# Shaping a minibinder for a tail terminator protein

The target is a tail terminator protein from Corynebacterium aquilae, or possibly one domain of it. Its site is a largely hydrophobic patch of strands and loops, with a helix alongside and charged side chains around the rim.

Target sequence: MTLGMRLVEQHFRTQHPGVMVTHKVPKPRPQTFVRIDQGAAQPVDLVIDRSLVIVQVYAPSLQAAFLLADELRTTMRSIDADCADVFGWVEQAGPQEWADPDLRDTARVQFTGHLYHDNRE

The starting binder is a helical miniprotein of 78 residues: MSPAERRRFESQFREFERLLEEAADAAGDPDYRIMANMFRKAVAGLDPELFEAAYNYVLSIIPDPDFQRRVREIRRRQ

Here is the predicted structure of the unmutated complex.
Amino acid sequence: MTLGMRLVEQHFRTQHPGVMVTHKVPKPRPQTFVRIDQGAAQPVDLVIDRSLVIVQVYAPSLQAAFLLADELRTTMRSIDADCADVFGWVEQAGPQEWADPDLRDTARVQFTGHLYHDNRE
Amino acid sequence: MSPAERRRFESQFREFERLLEEAADAAGDPDYRIMANMFRKAVAGLDPELFEAAYNYVLSIIPDPDFQRRVREIRRRQ
Repeated sequence: MTLGMRLVEQHFRTQHPGVMVTHKVPKPRPQTFVRIDQGAAQPVDLVIDRSLVIVQVYAPSLQAAFLLADELRTTMRSIDADCADVFGWVEQAGPQEWADPDLRDTARVQFTGHLYHDNRE
Repeated sequence: MSPAERRRFESQFREFERLLEEAADAAGDPDYRIMANMFRKAVAGLDPELFEAAYNYVLSIIPDPDFQRRVREIRRRQ
């Protein structure tokens, strides 16, 4: 799990303690959970990365998935204030349905953005 | 970090923040907040490596030659 994924995962766990947040589909799969994934990371400088972070919300209904995605989207707006190692979040795509063809009884909503963060561990 | 080094960082940050605010007002670009946050966190953490990285990032993002000259002048004064 990349550093950018860990920073977002930790921020969500802190702000939404009742929500299961993970980087892979859990087994057994819960009815509602949030998966953090990452696209390409690009170094901005020797100590700064820009990471494309992908947030996927799984829920029993599309309405439930959008509701949680909107809450998490809002939570991302404060990540730079709450996390010393994060400089900012720039949304790239807002919440939209992103059905998982392997999960027929589960809705999935996805949003994405770029996380600017310290890359030193 | 010595007290003198901290004072230089704080002074440079205030000048950079003012320049970034001027540039943001002129361009309407939200990324200026991210640049300001890099400097703010570098000063708060007494972190010269991050400060240098923020400086280089600002120069890479904002091509205006007058802006770049002013940023380099602040850096050079140390």

Binder helix 2 lies across the target's Phe87 and Tyr116, helix 3 covers the target's Val44 to Ile48, and the loop between these helices approaches target Arg120. Each trial mutates the parent sequence, meaning the best design so far. All structures and effects here come from computational prediction, and none has been confirmed by experiment.

## The contact helices and their supports

What happens with M38I in helix 2 and Y57F in helix 3? The pair is predicted to bind worse, and the parent sequence stays. Binder Met38 rests against target Ile48, Phe87 and Tyr116, whereas the shorter, branched isoleucine misses Tyr116. Binder Phe57 keeps the tyrosine's contact with target Val44 and adds Tyr116. Either the altered shape at 38 or the missing hydroxyl at 57 could be responsible.

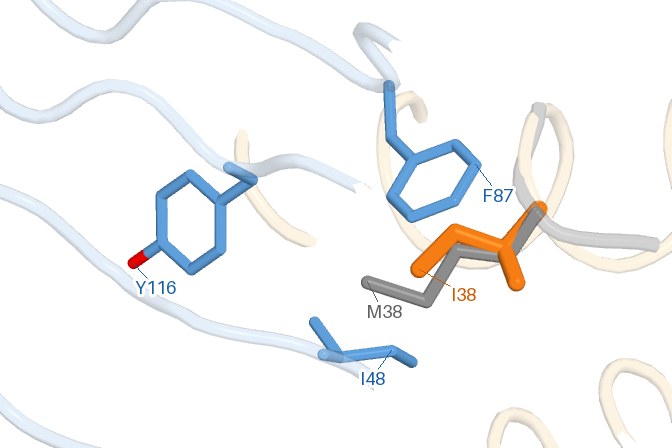
M38I is shown beside target Ile48, Phe87 and Tyr116, with the old side chain gray, the new one orange and target residues blue. Here and below, any dashes link polar atoms that lie close in one sampled model; some don't hold up in repeat predictions, and the text doesn't count them.

How about G28E, in the loop before helix 2, with M35A in that helix? This is computed to be strongly unfavorable and is dropped. Neither original residue touches the target steadily, yet the variant cannot be placed reliably, so contacts offer no explanation. Perhaps the loop needs the backbone freedom of glycine.

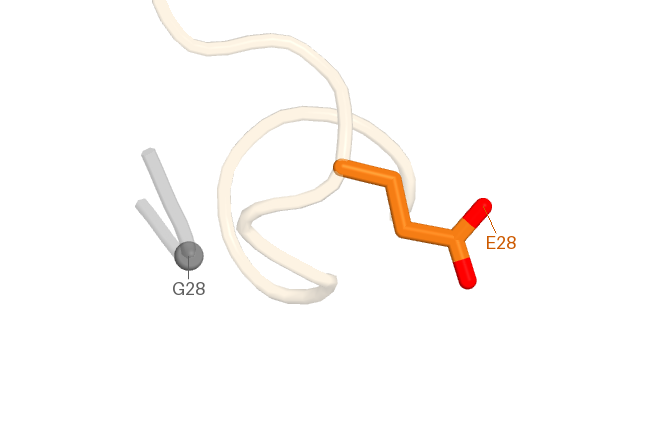
G28E is shown with the variant laid onto the parent's pose and no target residue close enough to draw.

What do A24S in helix 1 and R33N in helix 2 do? They are expected to hurt badly, and neither is kept. Again the original residues have no lasting target contact, and the binding arrangement becomes uncertain. Serine and asparagine favor helices less than the residues they replace, which may unsettle the fold.

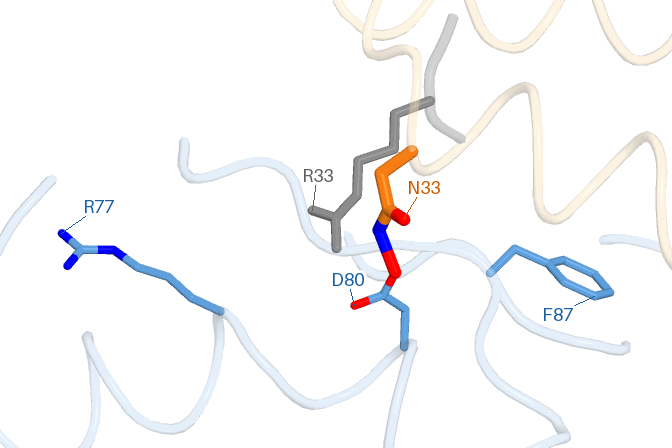
R33N is shown near target Arg77, Asp80 and Phe87.

## Around target Phe87 and Ile48

Suppose I34N in helix 2 comes with D47N in the following loop? Predicted binding is far worse, so the parent sequence stands. Binder Ile34 had covered target Phe87, Gly88 and Tyr116, while binder Asp47 formed a salt bridge with target Arg120, close to the like-charged Asp118. The variant has no dependable placement. A polar amide on a hydrophobic patch and a lost charge pair are both plausible costs.

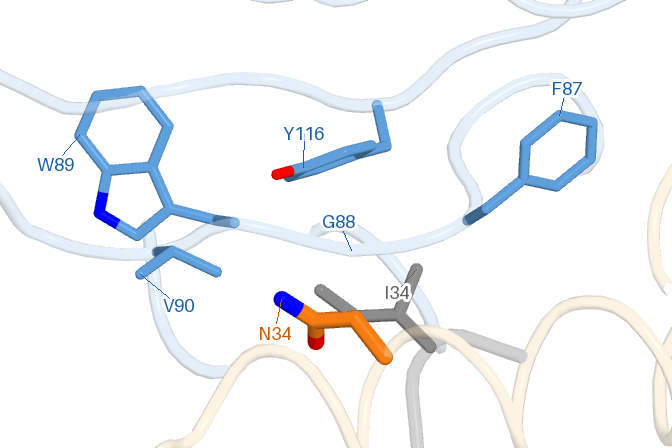
I34N is shown with target Phe87, Gly88, Trp89, Val90 and Tyr116.

What follows from K41W in helix 2 and A53R in helix 3? They are expected to reduce affinity sharply and are discarded. In the parent, binder Lys41 lies along target Phe87 and hydrogen bonds to the backbone of Asp80, Cys83 and Val86, while binder Ala53 nestles against target Asp45 and Ile48. No convincing complex emerges afterward. Tryptophan cannot reproduce lysine's bonding, and arginine may be too large for alanine's place.

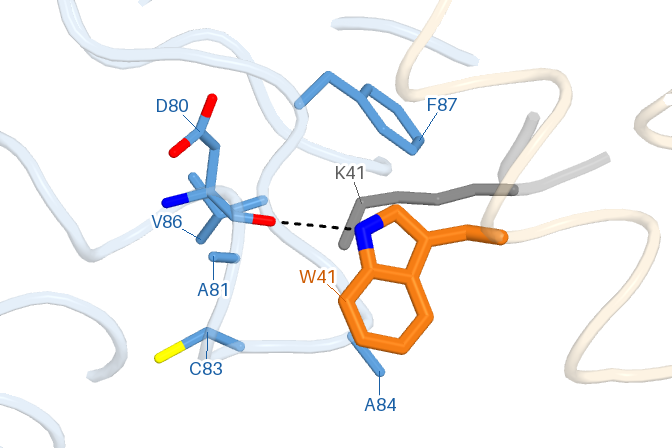
K41W is shown among target Asp80, Ala81, Cys83, Ala84, Val86 and Phe87.

And R33K with A53M? This pair is computed to be highly unfavorable and is set aside. Binder Lys33 gains a salt bridge to target Asp80, and binder Lys41 adds a bond to the backbone of target Ala84. Binder Met53, however, touches target Asp45, Leu46 and Val47 and misses Ile48. Binder Leu50 also loses target Ile48, and binder Ile34 loses target Gly88, suggesting that the extra bulk shifts the binder.

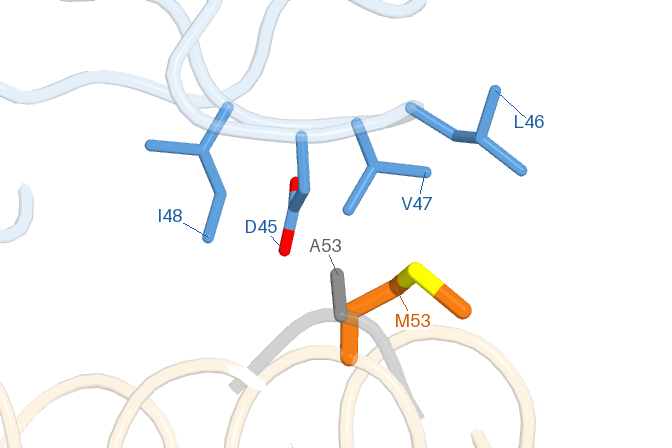
A53M is shown against target Asp45, Leu46, Val47 and Ile48.

## The target's Val44 to Ile48 stretch and its neighbors

How does the binder fare with D47E and Y57S? It is predicted to bind much worse, leaving the parent sequence in place. Glutamate retains the charge that paired with target Arg120, but serine lacks the ring that covered target Val44. Lost packing is a reasonable guess, although the new complex is too uncertain to inspect.

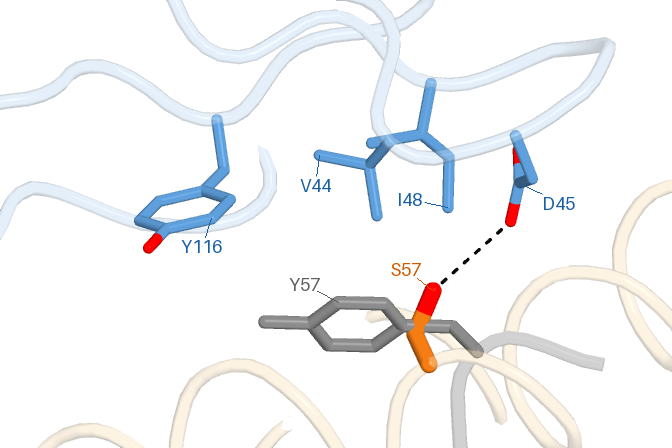
Y57S is shown with target Val44, Asp45, Ile48 and Tyr116.

What if helix 3 takes both E49G and A53D? A large loss of affinity is expected, and both are rejected. Binder Glu49 had touched target Val47 and paired with Arg120, but the variant finds no clear position. Glycine may loosen the helix, and aspartate at 53 would put a negative charge against target Asp45.

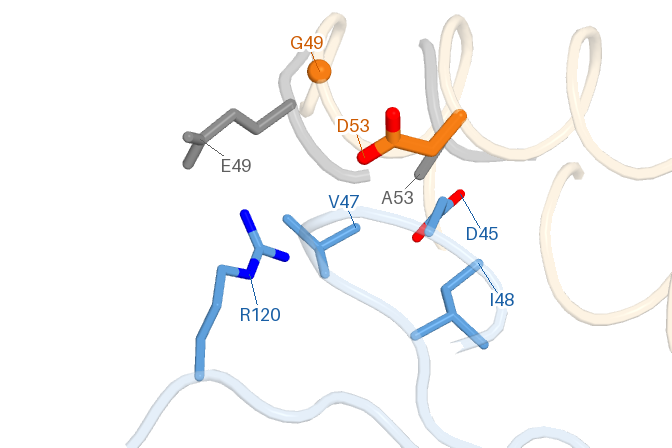
A53D and E49G are shown with target Asp45, Val47, Ile48 and Arg120.

Where do E15S, in helix 1, and M38R lead? The result is computed to be very unfavorable and is not carried forward. Binder position 15 makes no steady contact either way. Binder Arg38 keeps target Ile48 and Phe87, loses Tyr116 and forms a salt bridge with Asp45. Although binder Lys41 now touches target Ala84, binder Ala53 leaves target Asp45 and Ile48. The new charge pair seems to come at the price of close packing.

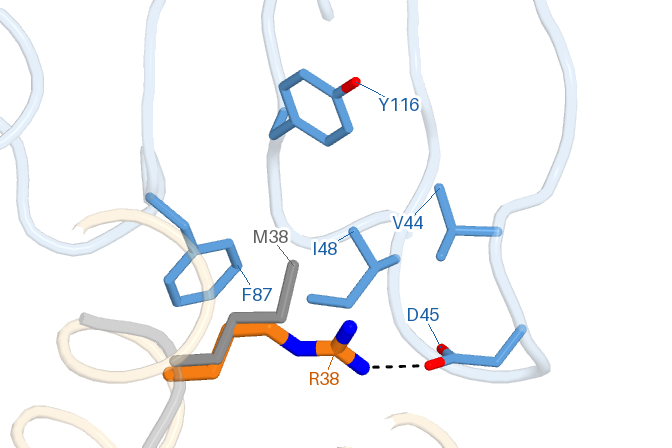
M38R is shown with target Val44, Asp45, Ile48, Phe87 and Tyr116.

What does R33K do alongside M38L? The combination is expected to hurt, so the parent sequence remains. Binder Lys33 again pairs with target Asp80, and binder Pro30, Asn37 and Lys41 gain contacts with target Val90, Asp80 and Ala84, respectively. Meanwhile binder Leu38, Ile34 and Leu50 lose target Tyr116, Gly88 and Ile48, in that order. Gains at the rim apparently fail to offset a poorer central fit.

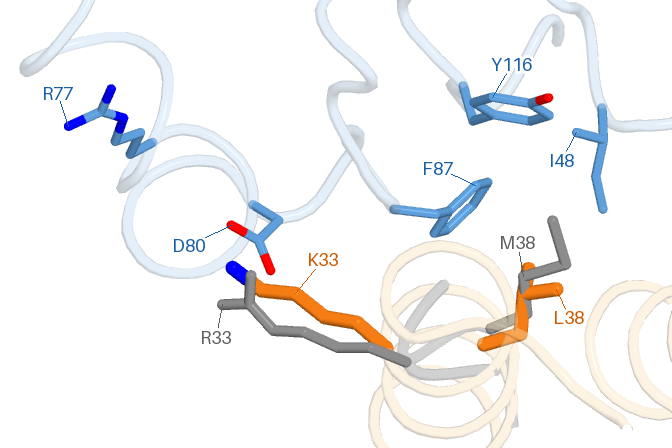
M38L and R33K are shown with target Ile48, Arg77, Asp80, Phe87 and Tyr116.

What about two aromatic rings in helix 3, E49Y and L50F? The variant is predicted to bind far worse and goes no further. Binder Glu49 had sat at the edge by target Val47 and Arg120, with binder Leu50 fitted against target Ile48 and Phe87. With the rings, the docking becomes unreliable, possibly because they crowd that space.

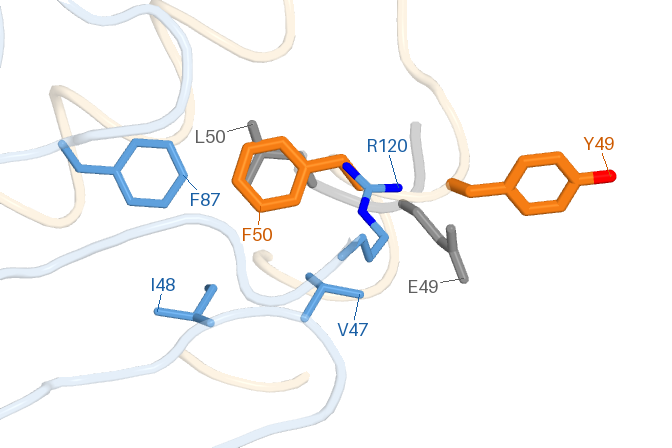
L50F and E49Y are shown with target Val47, Ile48, Phe87 and Arg120.

How do R33Y and A53Y compare with the parent sequence? They are expected to reduce affinity greatly and are left behind. No trustworthy arrangement is found. Since binder Arg33 had no regular partner, the likelier problem is a large ring where binder Ala53 met target Asp45 and Ile48.

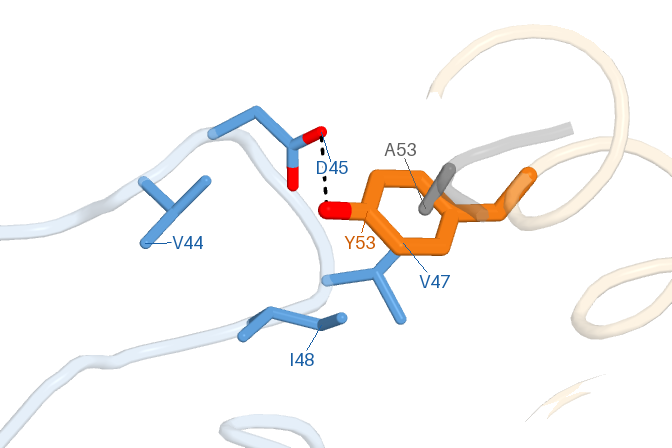
A53Y is shown with target Val44, Asp45, Val47 and Ile48.

## The binding face and its periphery

What comes of F13A in helix 1 and E52D in helix 3? The pair is predicted to bind better and becomes the new parent sequence. Neither position holds a target contact before or after, so the contacts do not explain the gain. The binder's helices may settle together differently.

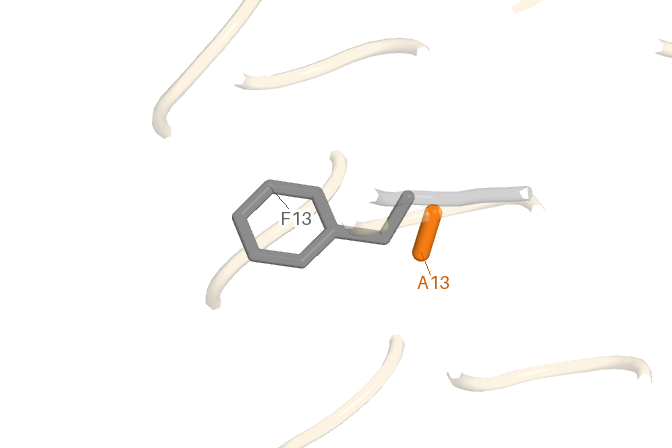
F13A is shown with no target residue close enough to draw.

On that background, what do M35A and E49A bring? They are expected to enhance affinity, and both join the parent sequence. Binder position 35 still has no steady partner, and binder Ala49 only grazes target Val47 and Arg120, giving up the salt bridge. Elsewhere, binder Asn56 gains a hydrogen bond to target Asp45, while binder Asn37 and Tyr57 settle against target Phe87 and Tyr116, respectively. Smaller side chains may allow closer seating, though neither mutation can be credited alone. In hindsight, G28E looks the likelier culprit in the earlier trial with M35A.

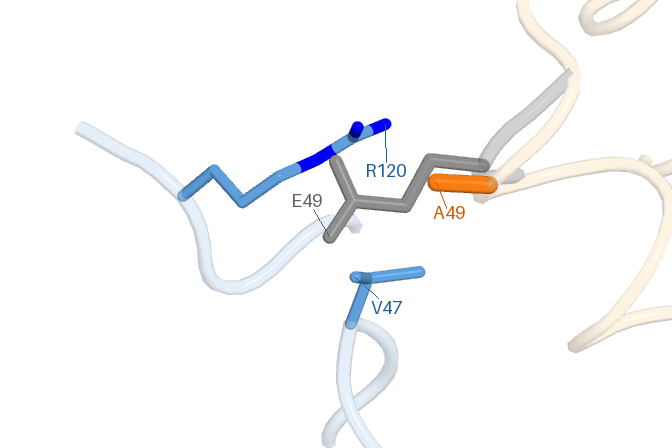
E49A is shown beside target Val47 and Arg120.

What is the effect of I34Y with A53K? It is computed to be severely unfavorable, and the parent sequence is retained. Binder Ile34 had lain on target Phe87 and Tyr116, and binder Ala53 on target Asp45 and Ile48, whereas the variant has no well-defined placement. Both replacements may be too large, even though lysine could in principle pair with the aspartate.

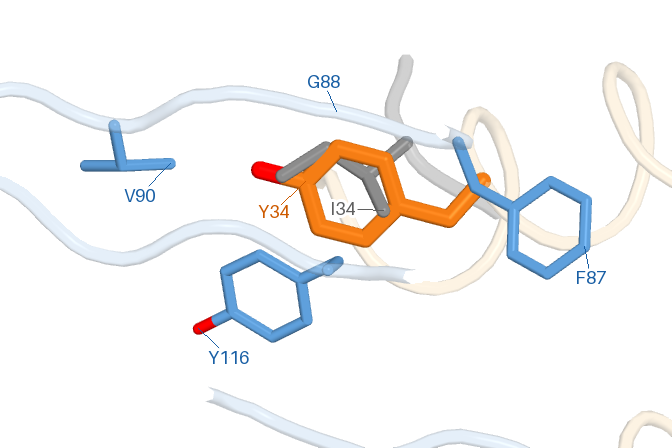
I34Y is shown with target Phe87, Gly88, Val90 and Tyr116.

How do E22A, in helix 1, and R33Q play out? Predicted binding is about the same, and they are not adopted. Neither position engages the target before or after, although binder Pro30 picks up target Val90. These two charges appear dispensable, at least when removed together.

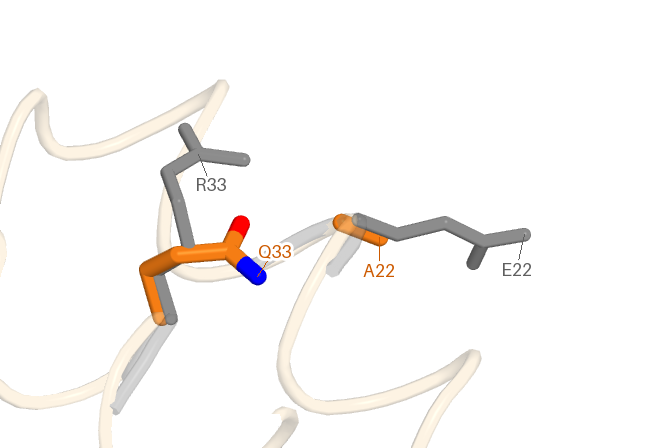
E22A and R33Q are shown with no target residue near enough to draw.

And L46I, in the loop after helix 2, with R76A in helix 4? Expected affinity is essentially unchanged, so the parent sequence stays. Both positions lack steady target contacts in either form, which may be why the swaps are tolerated.

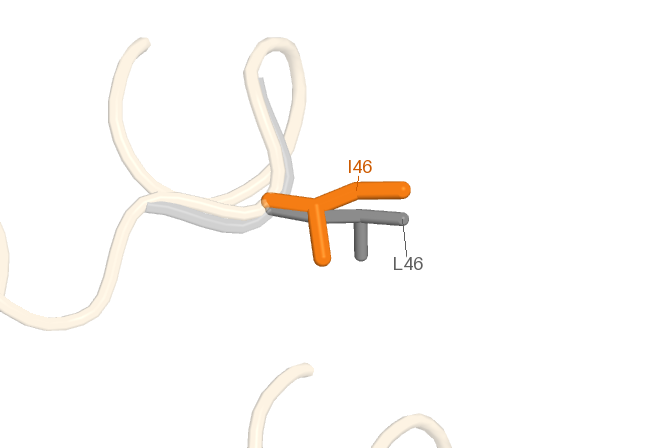
L46I is shown with no target residue within drawing range.

## The interface as a whole

The best design carries F13A, M35A, E49A and E52D, and it is predicted to bind far better than the start, with a confidently modelled interface.

Its sequence is: MSPAERRRFESQAREFERLLEEAADAAGDPDYRIAANMFRKAVAGLDPALFDAAYNYVLSIIPDPDFQRRVREIRRRQ

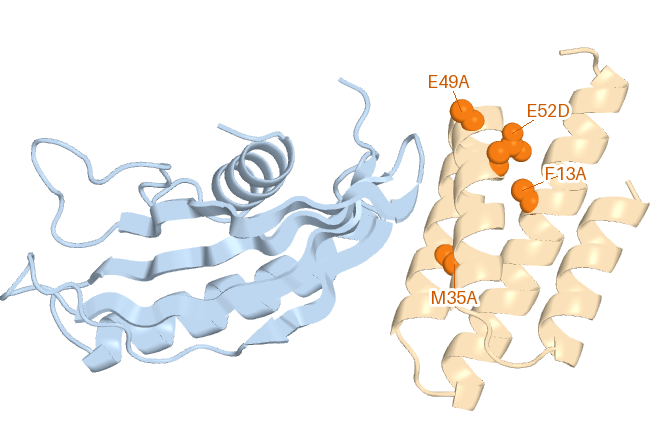
The final complex is shown with the target pale blue, the binder pale orange and the side chains that differ from the start as orange spheres.

What, then, does this target want? The predictions favor medium-sized hydrophobic side chains, binder Ile34, Met38 and Leu50, over the patch formed by target Ile48, Phe87 and Tyr116. They also favor a tiny residue at binder position 53 and an aromatic one at 57, where tyrosine covers target Val44 and Tyr116. Around this center, the preferred model has binder Lys41 bonding to the target backbone, binder Asn37 and Asn56 bonding to target Asp80 and Asp45, and binder Asp47 pairing with target Arg120.

Because the mutations come in pairs, lessons about single positions remain inferences. Still, the predictions argue against bulk or charge at binder position 53, against polar groups or larger rings in the hydrophobic center, and against trading packing for a salt bridge. They favor leaving that center intact and trimming selected side chains outside it.